# Mutating a nanobody against a Tannerellaceae antibiotic biosynthesis monooxygenase

The target monooxygenase: MTSCNGNAQPAEQTETKEAPAPKKEKKTIVCRAVVKDGQQAAFTEVAHKLVEATRQEPGNVSYNLYQSPFDSTMFIFYEEYKDEAAFNAHANSEHFKAFSSAIPDMLAEELNIEQF

The starting nanobody: EVQLQASGGGLVQAGGSLRLSCAASGRRLSLFIMAWFRQAPGKEREFVTAISLLTDETSYTDSVKGRFTISRDNAKNTVYLEMNSLKPEDTAVYYCATGHSVNLDDAPNESEYNYWGQGTQVTVSS

The two are predicted to dock like this:
């Protein structure tokens, strides 16, 4: 668990408490979204840009968005990354920032994000 | 909309410790980063530390590394700042903030934060 902080403090391993090193195991994410009625097309448009950009990430294994055939406001992202470091790179990406900034007014509730 | 309540400040002697809390309430839609900033009298507000709510990655300004630790409790929607080995120069109003991006390279930029708490005063005496 104890590790060097390789970002802001490469010189001293004992000066600060660092986050654990990212795991090398495959990382799976299930993100459930419920949008406001009438916002499905707007959400899909911004999500499509996110899907296309994420699939270009070297560490992305798969990235798919599904909509419920029974309730068009309900969406699920099924995401697979080579390892935790690859997921961290996605989370820190400009395309994720663009998506996360665009969607708050479209959502009916908090995103439900499960990591495996 | 989301509301942030910072608490835990007070008066402490140099070398002492404090734990600040930032509790989030309300609609927390698409919020992925939490940070602490501080503003000393007569100075510009400055970045202290941030944590990603997706990855648990953290970032610290150099002057607090090894002394301050940011952490979180998802069940309580609360972020903590444990401050140890406090110095008089740590005296400031401490603000918590949250935003829609998790990009820690941009964490020091105040423009990345959409919601701010009212702040809590920390005073470190010699």
């Amino acid at each position: 668990m104890t590790s060097c902080n390789g970002n802001a403090q490469p010189a001293e391993q004992t000066e600060t408490k660092e986050a654990p090193a990212p795991k090398k195991e495959k990382k799976t994410i299930v993100c459930r979204a419920v949008v406001k009625d009438g916002q499905q097309a707007a959400f899909t448009e911004v999500a499509h840009k996110l899907v296309e950009a994420t699939r270009q990430e070297p560490g992305n294994v798969s990235y798919n968005l599904y909509q419920s055939p029974f309730d068009s406001t309900m969406f699920i992202f099924y995401e697979e990354y080579k390892d935790e470091a690859a997921f961290n790179a996605h989370a820190n990406s400009e395309h994720f920032k663009a998506f996360s900034s665009a969607i708050p007014d479209m959502l009916a509730e908090e995103l439900n994000i499960e990591q495996f | 909309e989301v509301q942030l309540q910072a608490s835990g400040g007070g008066l402490v002697q140099a070398g002492g410790s404090l734990r600040l809390s930032c509790a989030a309430s309300g609609r927390r839609l698409s919020l992925f980063i939490m940070a602490w900033f501080r503003q000393a009298p007569g100075k510009e507000r400055e970045f202290v530390t941030a944590i990603s709510l997706l990855t648990d990655e953290t970032s610290y300004t150099d002057s607090v590394k090894g002394r301050f630790t940011i952490s979180r409790d998802n069940a309580k929607n609360t972020v903590y700042l444990e401050m140890n080995s406090l110095k008089p120069e740590d005296t400031a109003v401490y603000y918590c903030a949250t935003g829609h991006s998790v990009n820690l390279d941009d964490a020091p930029n105040e423009s990345e934060y959409n919601y701010w708490g009212q702040g809590t005063q920390v005073t470190v005496s010699s």

The target site combines a helical surface from F87 to P104, a loop from L107 to L111, and strand residues I113 and Q115. Every structure and binding effect here is computed from a model's assessment of the interface, not measured. Numbering is sequential along each chain, and the parent sequence is the best design so far.

## N103P

What does proline do at this CDR3 position?

Result: Predicted binding is greatly improved, and this mutant becomes the parent sequence. Binder N103 hydrogen-bonds to the backbone of target N92, whereas proline rests against that residue. Binder S101 gains contacts with target A91 and F96. Proline may stiffen CDR3 in a favorable shape.

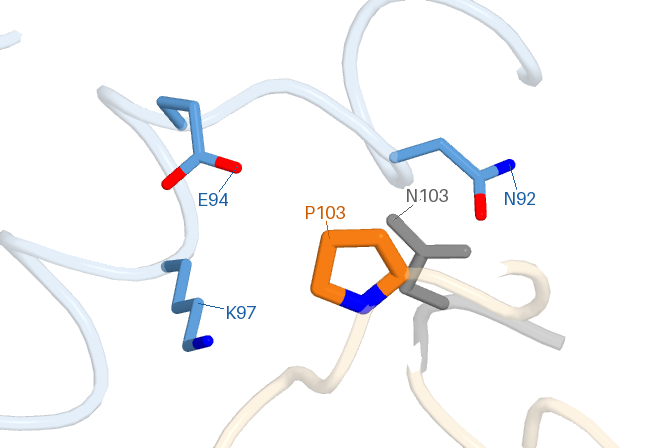
N103P near target N92, E94 and K97, with the old side chain gray, the new one orange and the target blue. Here and below, any dashes link polar atoms that lie close in one sampled model; the text counts only contacts that most of the models share.

## S30F + L54I + D56L + L104F

How do hydrophobic replacements across all three CDRs fare?

Result: Predicted affinity falls sharply, and the mutant cannot be placed reliably. Phenylalanine cannot reproduce binder S30's hydrogen bond to the target S100 backbone, which is one possible cause.

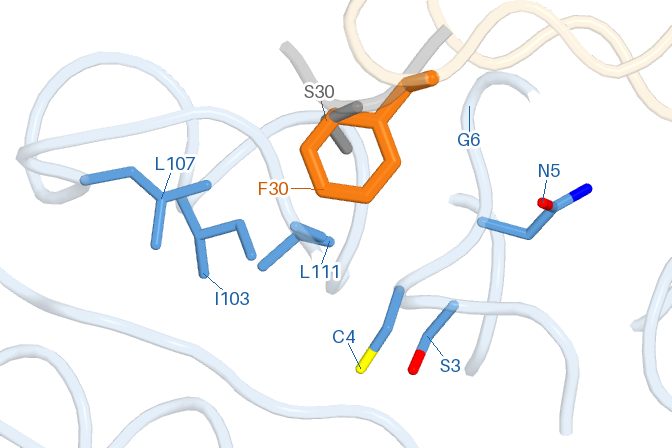
S30F with target residues including I103, L107 and L111.

## L29F + F32L + V102G + P103N

What if asparagine returns to position 103 alongside three other mutations?

Result: Computed binding drops steeply. Binder F32 touches target F96, S100, L111 and I113, but the smaller leucine reaches only F96. Binder F29 trades target P104 for A108, and G102 only grazes the target. Losing both F32 and the helpful proline probably contributes.

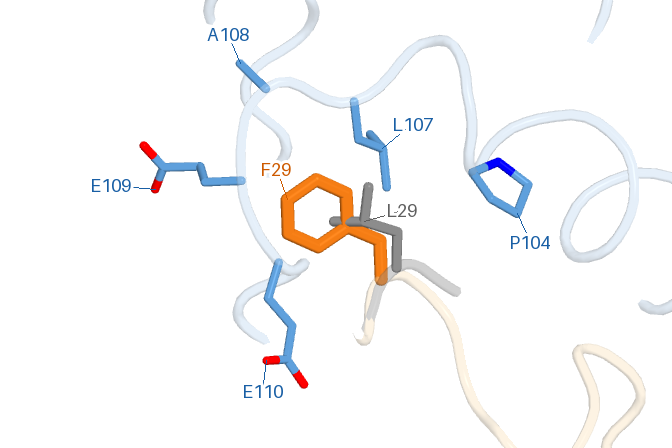
L29F beside target P104 and L107 to E110.

## R27Y + F32L + H100F + S101I

How does redistributing aromatic and aliphatic groups in CDR1 and CDR3 work out?

Result: Predicted binding is much weaker, with no dependable arrangement of the complex. In the parent sequence, binder S101 sits against target A91, F96 and S100, where branched isoleucine may not fit.

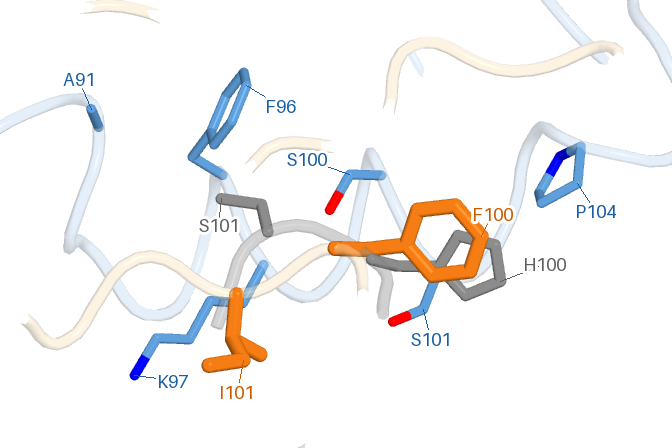
S101I and H100F near target F96, S100 and P104.

## R27Q + S30A + L54F + E112R

What follows when a CDR3 charge reversal accompanies CDR1 and CDR2 mutations?

Result: This mutant is expected to be a far weaker binder, and its placement is uncertain. Arginine cannot keep binder E112's salt bridge with target K97 and may repel the lysine.

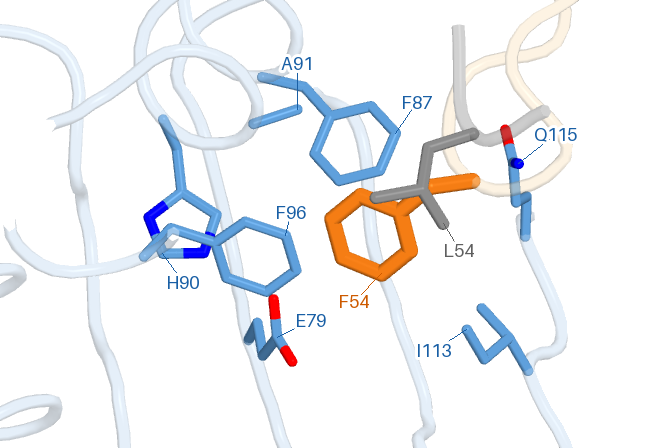
L54F among target F87, F96, I113 and Q115.

## R28H + T55N + H100L + D106H

What happens when histidines replace two charged residues, with two other mutations?

Result: Predicted affinity falls a long way, leaving no trustworthy model of the complex. The mutations may disturb binder R28's salt bridge with target E110, or binder T55's fit against target F87 and N88.

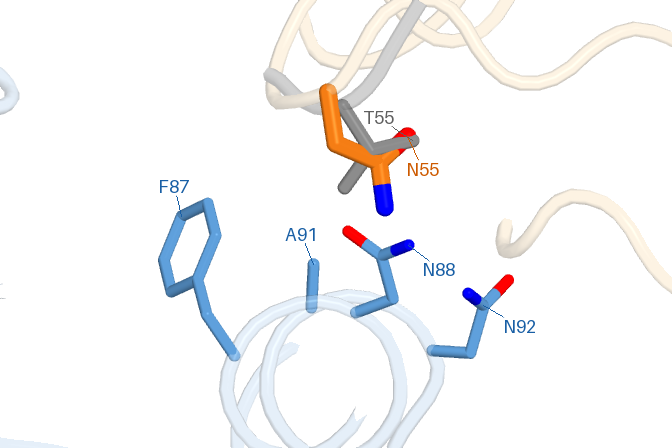
T55N overlaid on the parent's pose, near target F87 and N88.

## F32L + D56T + E57R + S101G

How does a more positive CDR2 combine with smaller side chains elsewhere?

Result: Predicted binding is greatly reduced, and the binding geometry is unresolved. Binder E57's hydrogen bond to target N92 is at risk, and glycine may loosen CDR3.

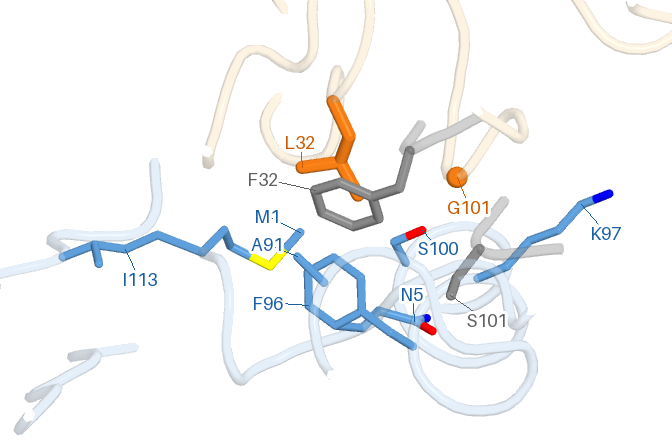
F32L and S101G with target residues including F96, S100 and I113.

## R28T + S30A + I33V + S101E

What comes of trimming CDR1 and adding an acid to CDR3?

Result: Computed binding goes down sharply, without a credible docked position. Binder R28's salt bridge to target E110 and binder S30's hydroxyl are both removed, and either could matter.

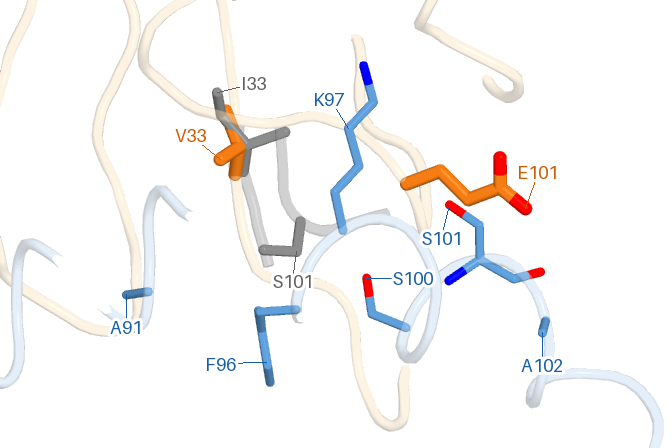
S101E and I33V overlaid on the parent's pose, with target F96, K97 and S100.

## L29R + E57T + S101M + D106H

What if two acids go while arginine and methionine arrive?

Result: Predicted binding is far weaker, and no reliable contacts emerge. Methionine may crowd target F96, while threonine may be too short to reach target N92 as binder E57 does.

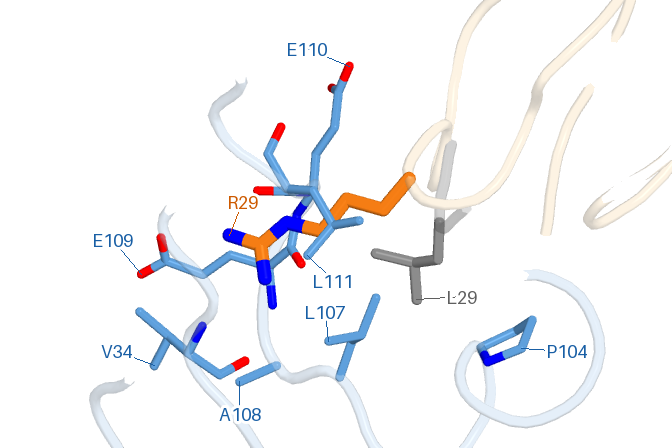
L29R overlaid on the parent's pose, near target L107, E109 and E110.

## S30D + H100Y + S101R + D106N

How does the design respond when two serines become charged, with two further CDR3 mutations?

Result: Predicted affinity drops heavily, and the mutant's position is unclear. Both binder serines lie close to the target backbone, where charged replacements may be hard to accommodate.

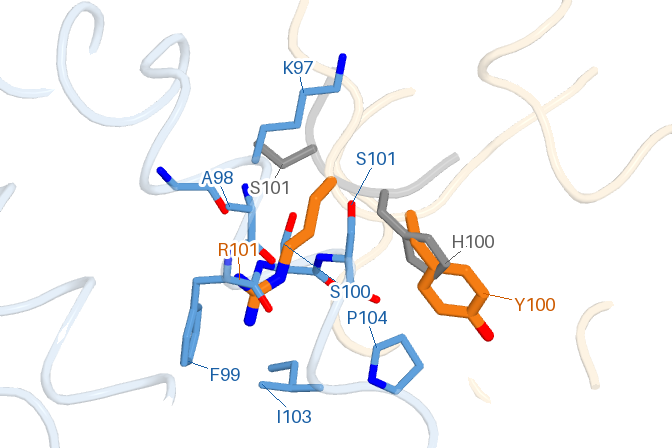
S101R and H100Y overlaid on the parent's pose, near target F96, K97 and P104.

## L29Y + S101A + L104R + P108D

What do a CDR1 tyrosine and three CDR3 mutations bring?

Result: Predicted binding is improved, and all four enter the parent sequence. Binder Y29 keeps leucine's contacts and adds a hydrogen bond to the target A108 backbone. Binder A101 loses the bond to target A91 but still fits against target F96. Binder R104 retains a backbone bond to target N92, and binder D108 makes no lasting contact. No single mutation can take the credit.

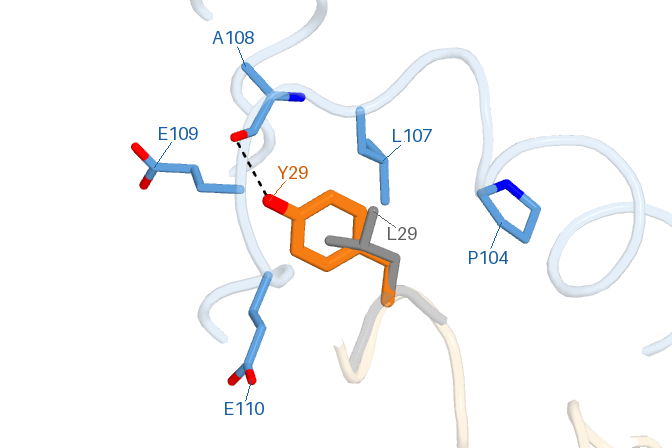
L29Y beside target P104 and L107 to E110.

## Y29R

How does arginine compare with tyrosine in CDR1?

Result: Predicted binding is essentially unchanged, so Y29 stays. Arginine loses contact with target E110 but hydrogen-bonds to the backbones of target L107 and A108. Its long aliphatic stem may stand in for the ring.

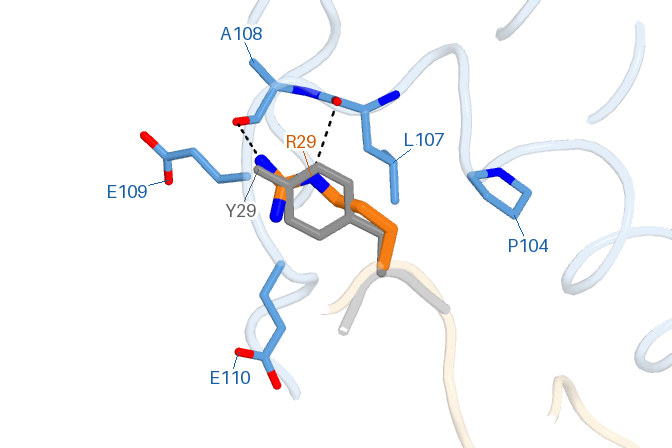
Y29R beside target P104 and L107 to E110.

## S30E

What does glutamate alone do at this CDR1 position?

Result: Computed binding goes down greatly. Glutamate adds contacts with target L107 and L111 but loses the hydrogen bond to the target S100 backbone. That loss, together with a charge among hydrophobic side chains, likely outweighs the added contact.

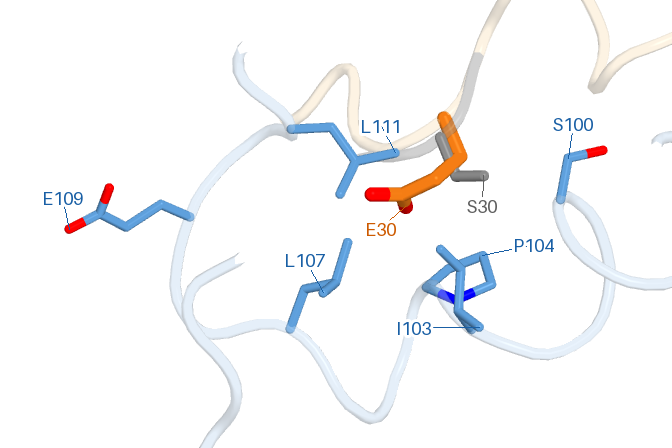
S30E among target S100, I103, L107 and L111.

## S52N + V102M + D106T + N109R

What is the effect of a CDR2 asparagine and a more positive CDR3 carrying methionine?

Result: Predicted affinity rises, making this the parent sequence. D106T removes a negative charge near target E94, plausibly easing repulsion, though it is not tested alone. Binder N52 and M102 only brush the target, and R109 has no stable partner. Binder L54 gains target F87 and I113, while binder P103 loses target N92.

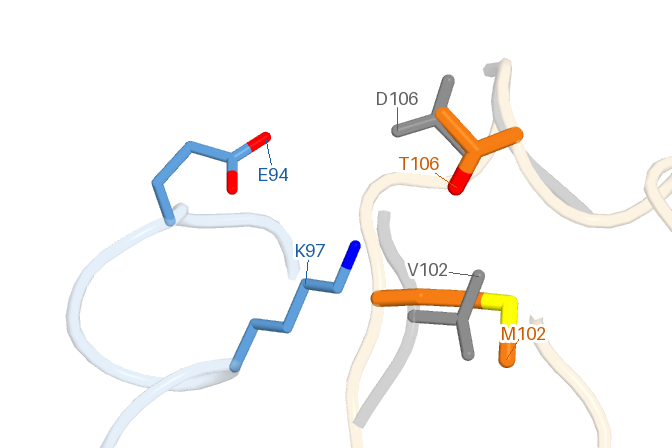
V102M and D106T with target E94 and K97.

## R27L + S30K + E57I + R104E

How does rearranging charges across all three CDRs turn out?

Result: A much weaker binder is expected, with no convincing placement. Lysine at binder position 30 would bring bulk and charge beside target I103, and isoleucine cannot keep binder E57's hydrogen bond to target N92.

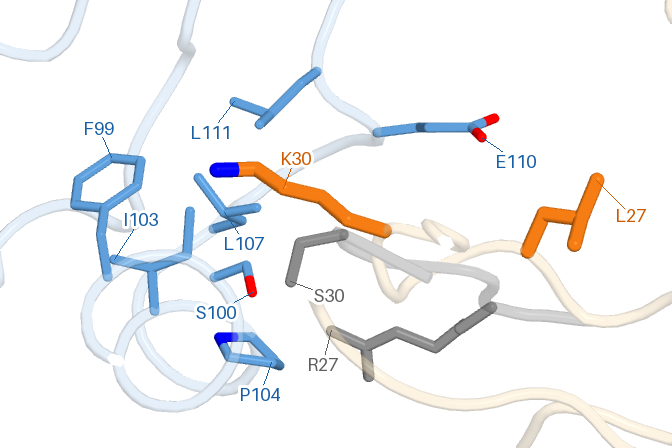
S30K and R27L overlaid on the parent's pose, with target S100, I103 and E110.

## Y29L

What happens when leucine returns to position 29?

Result: Predicted affinity holds about level, and Y29 is retained. Tyrosine's hydrogen bond to target A108 disappears, but binder R27 and R28 gain bonds to target A108 and E110, respectively, perhaps compensating. Tyrosine appears dispensable in this background.

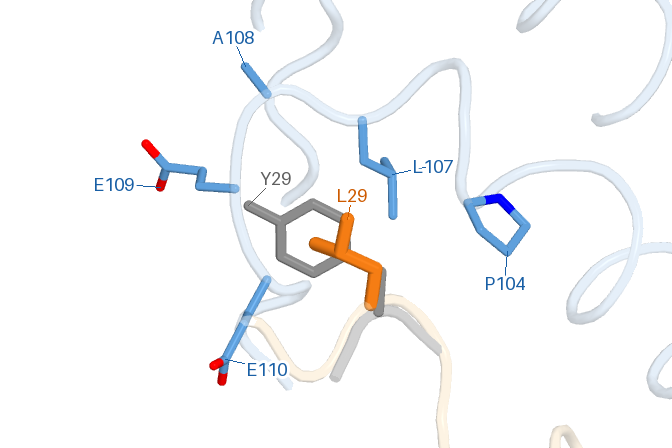
Y29L beside target P104 and L107 to E110.

## The resulting design

The best design carries L29Y + S52N + S101A + V102M + N103P + L104R + D106T + P108D + N109R. Its interface is confidently modelled, and its predicted binding is far stronger than the starting nanobody's.

Its sequence: EVQLQASGGGLVQAGGSLRLSCAASGRRYSLFIMAWFRQAPGKEREFVTAINLLTDETSYTDSVKGRFTISRDNAKNTVYLEMNSLKPEDTAVYYCATGHAMPRDTADRESEYNYWGQGTQVTVSS

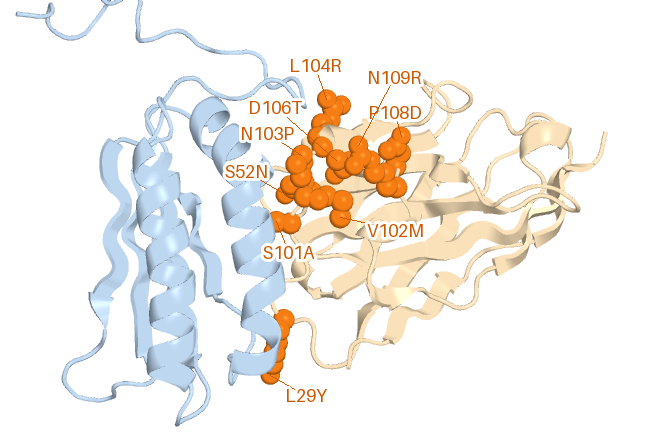
The final complex, with the target pale blue, the binder pale orange and mutated side chains as orange spheres.

## What this target wants

In CDR1, the predictions favor serine at position 30, small and able to hydrogen-bond to the target S100 backbone. Position 29 is more tolerant: leucine and arginine each match tyrosine against the target loop. In CDR3, proline at 103 gives the only gain traced to a single mutation, and a small serine or alanine at 101 appears to suit target F96.

The favored models cover target F96 and I113 with hydrophobic binder F32 and L54. Around that patch, binder R28 and E112 pair with target E110 and K97, and binder E57 hydrogen-bonds to target N92. Mutants that alter these binder residues all fare poorly, though always with other mutations present.

The predictions argue most directly against glutamate at binder position 30. More tentatively, they discourage shrinking F32, putting bulk at 101, breaking the salt bridges, or leaving an acid at 106 near target E94.